# A minibinder on a bacterial CaMKII association-like domain

## The starting design

The starting design is a 70-residue helical minibinder that lays its second and third helices against an alphaproteobacterial protein containing a calcium/calmodulin-dependent protein kinase II association domain. The structures and the binding changes described here are all computational predictions, unconfirmed by measurement.

Target sequence: MIAPAAADDKADVTAAMNAWKENLAAACGGGGAEKILPLYAEDGVLWGTISPTIRDDRAELEDYFVNACKKLPKLTVEFKDPLIRVYGGDTAINSGYYTFSYEKDGQPTLLPARYSFTLVKRDGNWLIVDHHSSTMPK

Starting binder sequence: SELDAAEAREEELLERLQARPDADPEIVEFFAPSLADMRRRKAAGEKIHIVQYRINIEKMEAYLAYLESQ

In silico complex, binder last:
């Protein structure tokens, strides 16, 4: 039986998710992939919304975000009803929906998606070790 | 402050978009939670990185200009 989360753990994971949202915007707003990559653990794995292949090393993660920012200018994201669960004080899962917005022909375009984030606490920091994102099924 | 200015601008733009019958309601609904989230985080004393809000403001400004040009 994993002990219940400490009162601050869920808030800390929520803050990590807000940081991910803000750093995605910073990366795709001209700051480059280095704005978001540190939020992923060195062993972090990403199956991104717009990539058919899994990204399981730092070069592949960087390539994903460089490509995503080029294809989806002014990319920002909004979470909807995140389901954050914390286990053992050091592992968390956030599952839910988010919608991306990017600019196309001077207009906002929406890309709704479903996600799962797995985070681990290392040296006091909540880092993403697994991130899956998929478009809505037809 | 810069954050207060961004809050006020987001509110103004969102009100203008909500008042237009020709605005896509899904697009307007994307931006509405952003303002509420900013306000909740400000009230909680959270550190807020402003770049996301500025990018969303730019997108709303562009969308209003598009609608006004139709």
């Amino acid at each position: 039986m994993i002990a219940p989360a400490a009162a601050d753990d869920k808030a800390d994971v929520t803050a990590a998710m807000n940081a991910w949202k803000e750093n995605l915007a910073a990366a795709c707003g001209g700051g480059g992939a280095e704005k978001i990559l540190p939020l992923y653990a060195e062993d972090g794995v990403l199956w991104g919304t717009i990539s058919p292949t899994i990204r399981d090393d730092r070069a592949e993660l960087e390539d994903y975000f460089v490509n995503a920012c080029k294809k989806l200018p002014k990319l920002t994201v909004e979470f909807k009803d995140p389901l954050i669960r914390v286990y053992g004080g050091d592992t968390a899962i956030n599952s839910g929906y988010y919608t991306f917005s990017y600019e196309k022909d001077g207009q906002p375009t929406l890309l709704p998606a479903r996600y799962s984030f797995t985070l681990v606490k290392r040296d006091g920091n909540w880092l993403i070790v697994d991130h899956h994102s998929s478009t809505m099924p037809k | 402050s810069e954050l207060d200015a961004a809050e006020a601008r987001e509110e103004e733009l969102l009100e203008r978009l909500q008042a237009r019958p020709d605005a896509d309601p899904e697009i307007v609904e994307f931006f509405a939670p952003s303002l509420a989230d900013m306000r909740r985080r400000k009230a909680a004393g959270e550190k807020i990185h402003i770049v996301q809000y500025r990018i969303n403001i730019e997108k709303m400004e562009a969308y209003l200009a598009y609608l006004e040009s139709q």

The site spans a target helix and the strands beside it. On binder helix 2, I27, F30 and F31 rest on the strands around the target's P108 and L110, while D37 and R41 form salt bridges with the target helix at K21 and E22. Binder H49, in the following loop, also meets E22. Helix 3 then runs from the target's A25 past K74, T76 and S101 to Q107. Each candidate is built from the working design, the best so far, and compared with it.

## Helix 2 and the loop that follows

The first candidate combines I27V and H49D, a probable improvement in predicted binding. Binder V27 covers the target's P108 and L110 as isoleucine did. In the loop, D49 keeps the packing and backbone hydrogen bond to the target's E22, although it brings a negative charge close to that glutamate, and binder F30 loses touch with the target's F100. These contacts do not explain the gain, and neither substitution can be credited alone. Both enter the working design.

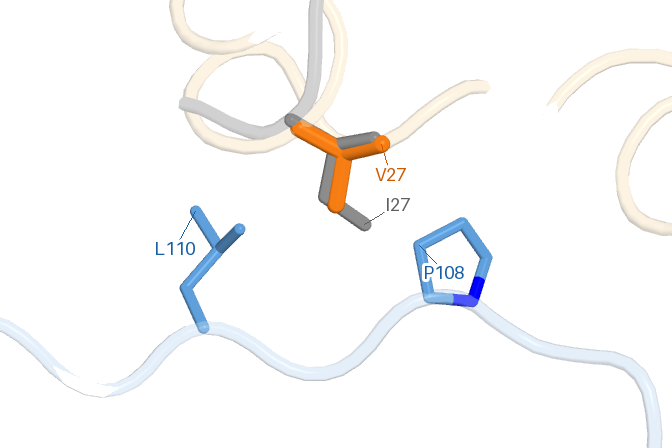
I27V beside the target's P108 and L110, with the old side chain gray, the new one orange and target residues blue. In every panel, a dashed line is a polar contact in that particular model; the text counts only contacts that most of the models share.

For the binder carrying F30L and D49Q, modelled association is disfavored relative to the working design. The phenylalanine spans the target's E78, T99, S101 and L110, whereas leucine reaches only E78 and T99. Binder Q49 removes the like-charge pairing with the target's E22 and adds a hydrogen bond to N23, but binder V27 and F31 lose the target's L110 and P108, respectively, and N56 loses its hydrogen bond to the target's T76. Poorer strand coverage may outweigh the changes in the loop. Neither substitution is kept.

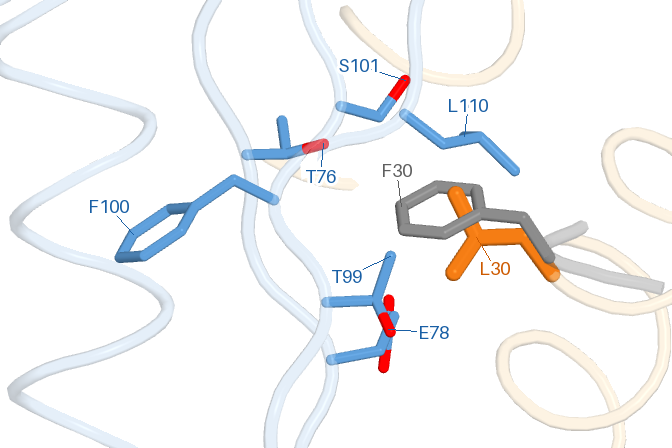
F30L with the target's T76, E78, T99, F100, S101 and L110.

Under F30L and I55T, predicted affinity moves downward. This time leucine retains the phenylalanine's partners, while binder position 55 keeps the target's K74 and T76 but loses A25. A shorter, polar threonine is plausibly a poor cover for that alanine's methyl group. Leucine may also fill its site less well than a flat ring, though it is never tested alone. The working design stands.

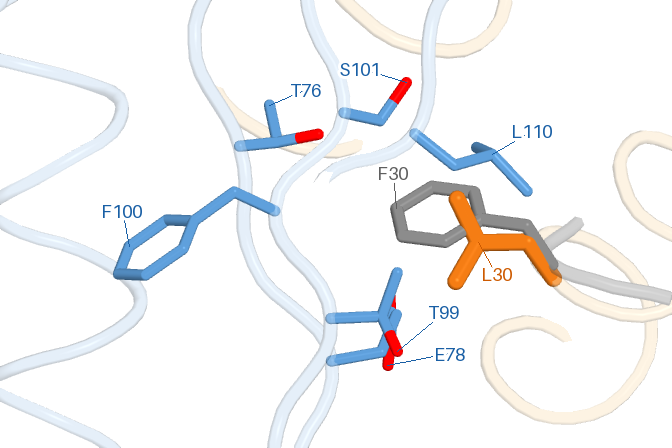
F30L among the target's T76, E78, T99, F100, S101 and L110.

## Helix 3 between the target's helix and strands

The Q52K variant is predicted to bind less avidly than the working design. Binder Q52 simply packs on the target's K21. Lysine extends to A25 and T76 and forms a salt bridge with E78, but it also sets a positive charge beside K21, which now has binder R41 close by as well. Binder V27 meanwhile leaves the target's L110. The crowding of positive charge may cost more than the bridge returns, and the substitution is dropped.

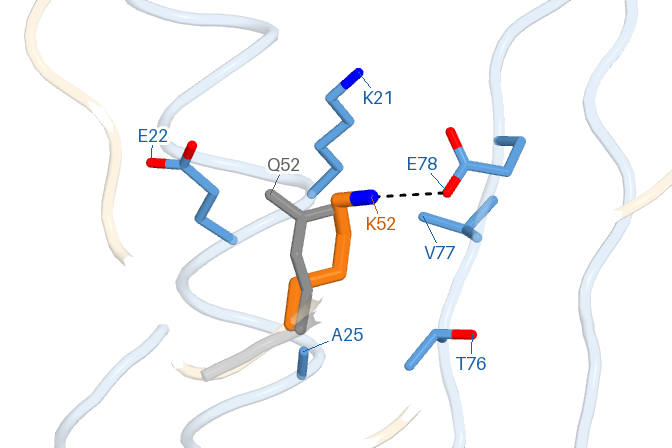
Q52K with the target's K21, E22, A25, T76, V77 and E78.

Relative to the working design, K59E seems to strongly disfavor complex formation in the model. Binder K59 hydrogen-bonds to the backbone of the target's K74 and S101 and to the side chains of T76 and S101, while packing on K74 and E103. Glutamate cannot donate these bonds and would bring its charge near E103. The variant has no reliable pose, so this explanation is inferred from what lysine does. Lysine stays.

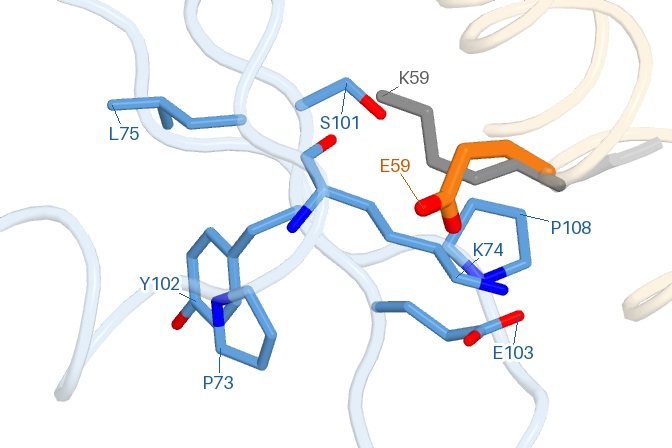
K59E laid onto the earlier design's pose, with the target's P73, K74, L75, S101, Y102, E103 and P108.

Q52S is a probable improvement in computed binding. Where glutamine packed on the target's K21, serine only grazes K21, A25 and T76. The new contacts come from its neighbors: binder V51 settles on the target's E22 and A25, and binder N56 gains a hydrogen bond to E78. A small side chain may let this end of helix 3 seat more closely, which would also fit the result with the long lysine. Q52S is carried forward.

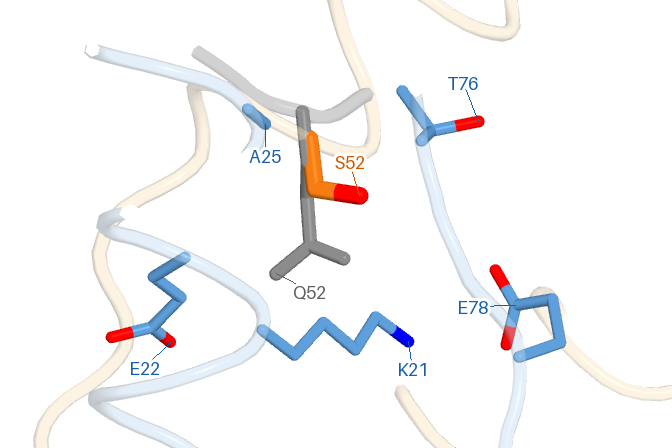
Q52S with the target's K21, E22, A25, T76 and E78.

With K59M, predicted association is heavily disfavored relative to the working design. Methionine offers much of lysine's length and flexibility but lacks the ammonium group that bonds to the target's K74, T76 and S101. No dependable pose emerges. Since no negative charge is introduced, the loss of those hydrogen bonds looks sufficient to do the damage, and lysine is retained.

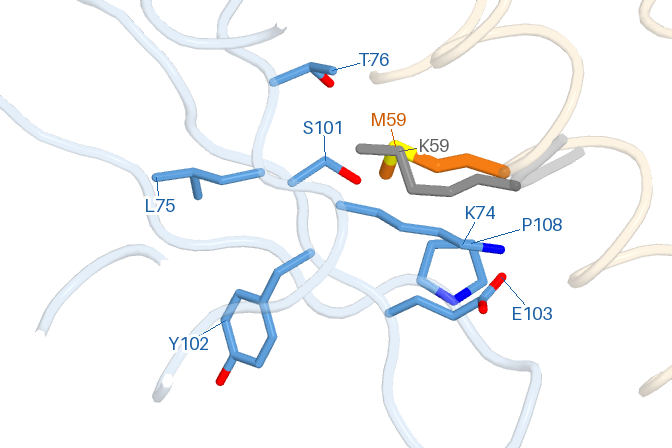
K59M laid onto the earlier design's pose, with the target's K74, L75, T76, S101, Y102, E103 and P108.

## The strand surface at the target's E78 and K80

Under P33M, expected affinity moves upward. Binder P33 has no persistent contact with the target, whereas methionine lies across the target's E78 and K80, whose aliphatic stems can support a nonpolar side chain. Binder S52 also comes to pack on the target's K21, although S34 and N56 give up hydrogen bonds to E78. The added packing may account for the gain, and removing a proline could also steady helix 2. P33M joins the working design.

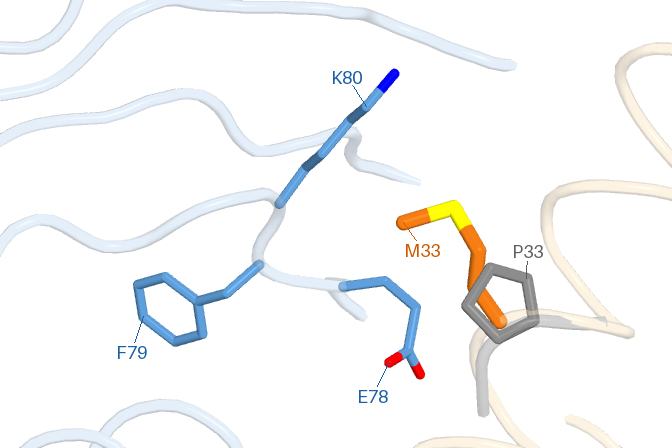
P33M with the target's E78, F79 and K80.

## The polar patch at the target's T76 and S101

The variant with N56V and K59E is expected to bind far less avidly than the working design. Valine still packs on the target's T76 but cannot make asparagine's hydrogen bond to it. Binder E59 loses the lysine's network and sits near the like-charged target E103, while binder V51 and S52 come away from the target helix. K59E was already very damaging alone, so little can be concluded about valine. Both are discarded.

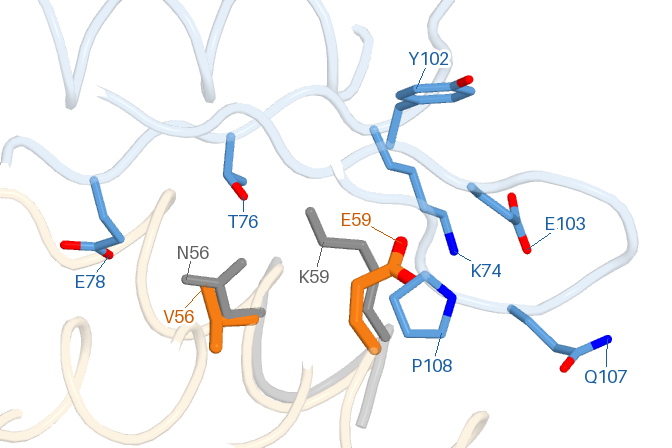
K59E and N56V with the target's K74, T76, E78, Y102, E103, Q107 and P108.

Compared with the working design, K59L seems to disfavor predicted complex formation severely. Leucine suits a helix, but it has nothing to offer the backbone and hydroxyl oxygens that lysine engages at the target's K74, T76 and S101. The binder cannot be placed with confidence. As with methionine, hydrophobic bulk appears unable to replace a hydrogen-bond donor, and the working design is unchanged.

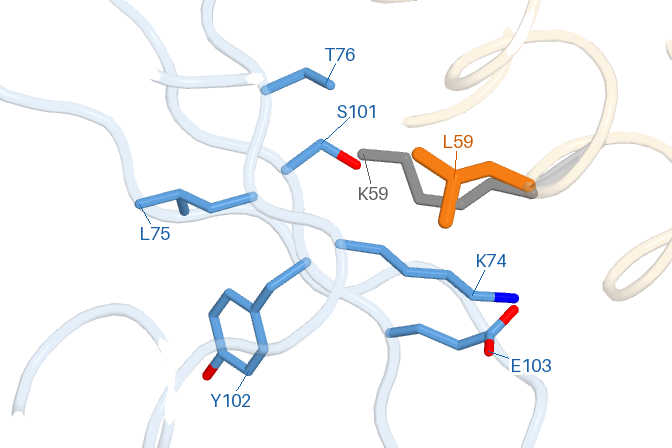
K59L laid onto the earlier design's pose, with the target's K74, L75, T76, S101, Y102 and E103.

Together, I48R and K59T are a probable large impairment of modelled binding. Binder position 48 only brushes the target's E22, whether it is isoleucine or arginine, and no salt bridge appears. Binder T59 packs on the target's P108 and makes none of lysine's hydrogen bonds, presumably because its hydroxyl cannot reach. Binder F31 also leaves P108. The earlier results point to position 59 as the main cause, though the arginine's share is unresolved. Neither is adopted.

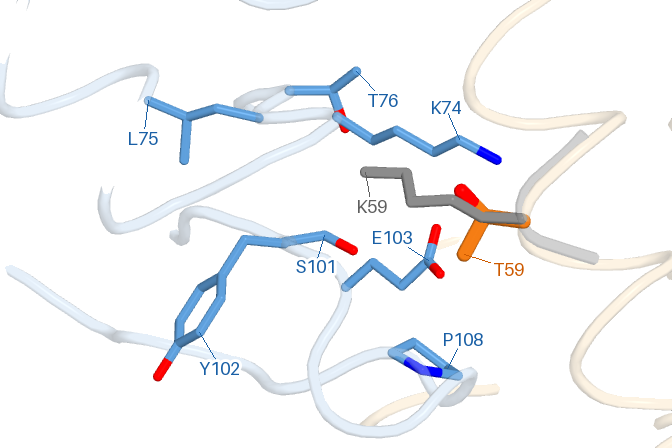
K59T with the target's K74, L75, T76, S101, Y102, E103 and P108.

For K59E alone, now in the design containing S52 and M33, computed association is strongly disfavored. Once again the donor serving the target's K74, T76 and S101 is gone, and no trustworthy pose is found. The gains made elsewhere apparently cannot compensate, so lysine remains.

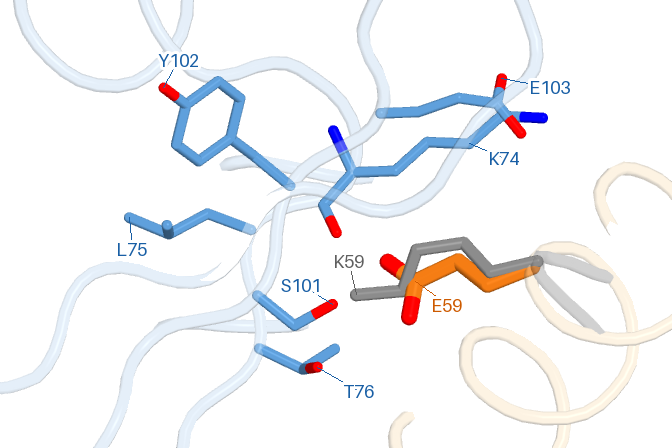
K59E laid onto the earlier design's pose, with the target's K74, L75, T76, S101, Y102 and E103.

## Along helix 3 to the target's Q107 and P108

Under N56T and Y63Q, predicted affinity moves downward. Threonine scarcely reaches the target's T76, losing asparagine's hydrogen bond. Binder Q63 still packs on the target's P108, but without an aromatic face to lay against the proline ring. Binder K59 also stops packing on the target's K74, and S52 on K21. Either substitution could be responsible, and both are set aside.

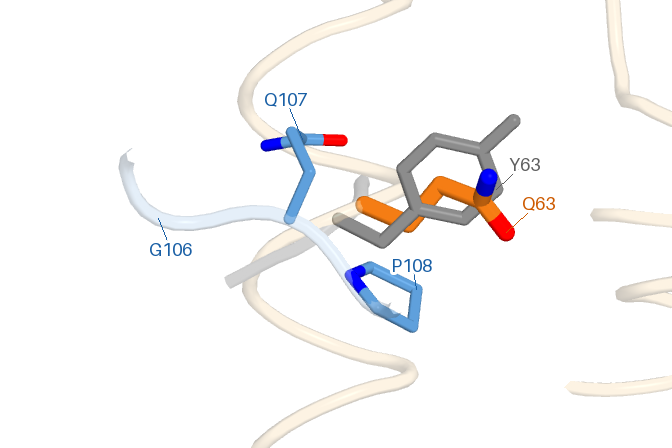
Y63Q with the target's G106, Q107 and P108.

The Y66R variant is predicted to bind about as well as the working design. Tyrosine packs on the target's Q107. Arginine keeps that contact, extends to G106, and hydrogen-bonds to Q107 and the backbone of D105. However, binder F31 loses the target's P108, and binder E58 loses its salt bridge to K74. The gains and losses may cancel, and the working design keeps tyrosine.

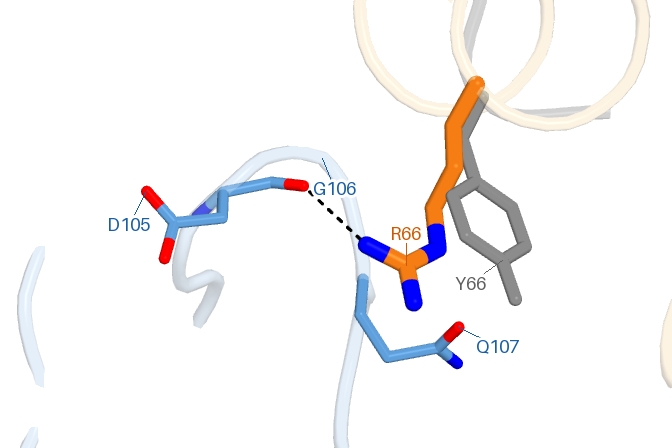
Y66R with the target's D105, G106 and Q107.

Relative to the working design, N56Q with Y66R seems to disfavor complex formation in the prediction. Arginine makes the same contacts as before, and glutamine preserves the packing and hydrogen bond to the target's T76. Yet binder F31, M33 and V51 lose contact with the target's P108, E78 and E22, respectively. Because Y66R alone was about neutral, N56Q is the likelier cause, perhaps because its extra length displaces the helix. Neither is retained.

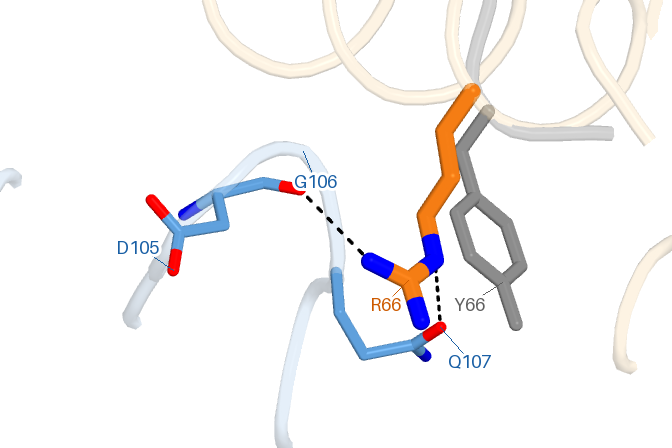
Y66R with the target's D105, G106 and Q107.

## The charges at the target's E78 and K74

S34D with E58V is a probable large impairment of predicted binding. Binder S34 packs on the target's E78, with binder D37 already nearby, so another carboxylate would crowd an acidic spot. Valine, for its part, cannot form binder E58's salt bridge with the target's K74. With no reliable pose and neither substitution tested alone, both explanations remain tentative. The working design stands.

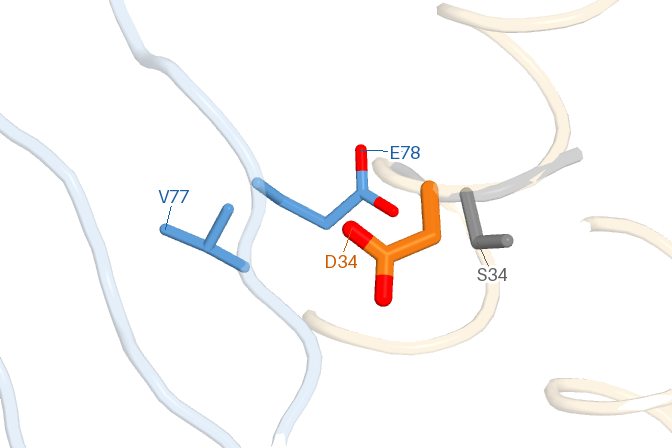
S34D laid onto the earlier design's pose, with the target's V77 and E78.

## What the target wants from a binder

The best design overall carries I27V, P33M, H49D and Q52S. It is predicted to bind far better than the starting design, with a confidently modelled interface.

Final binder sequence: SELDAAEAREEELLERLQARPDADPEVVEFFAMSLADMRRRKAAGEKIDIVSYRINIEKMEAYLAYLESQ

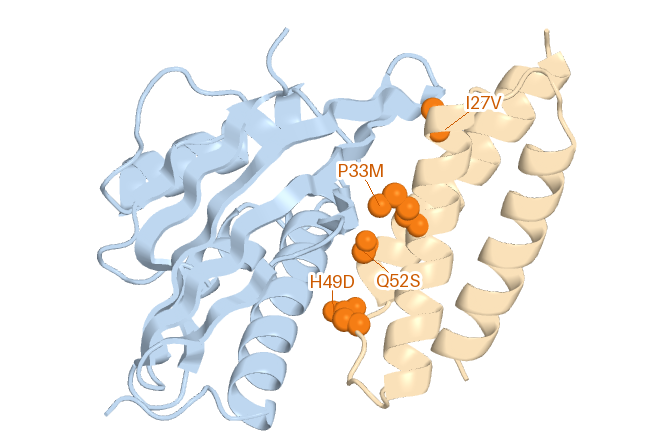
The whole final complex, with the target pale blue, the binder pale orange and the side chains that differ from the start as orange spheres.

Above all, the predictions favor lysine at binder position 59, a long, positively charged donor that reaches the target's K74 backbone, T76 and S101. Acidic, hydrophobic and short polar replacements all fare very badly. Beside it, they favor keeping binder N56 for its hydrogen bond to the target's T76, and I55 as a nonpolar cover for A25.

On the strands, they favor hydrophobic coverage from binder V27, F30, F31 and Y63, with methionine at position 33 reaching the target's E78 and K80. Binder position 52 does best small, leaving V51 room against the target helix, while position 66 accepts tyrosine or arginine. The best design also keeps salt bridges from binder D37, R41 and E58 to the target's K21, E22 and K74, though none is tested in isolation.

The predictions argue against a lysine at binder position 52 beside the target's K21 and, more tentatively, against an acid at position 34 beside the target's E78. Like charges are not always prohibitive, since binder D49 is tolerated near the target's E22. Nor is a new salt bridge or hydrogen bond reliably favored when existing contacts are lost along with it.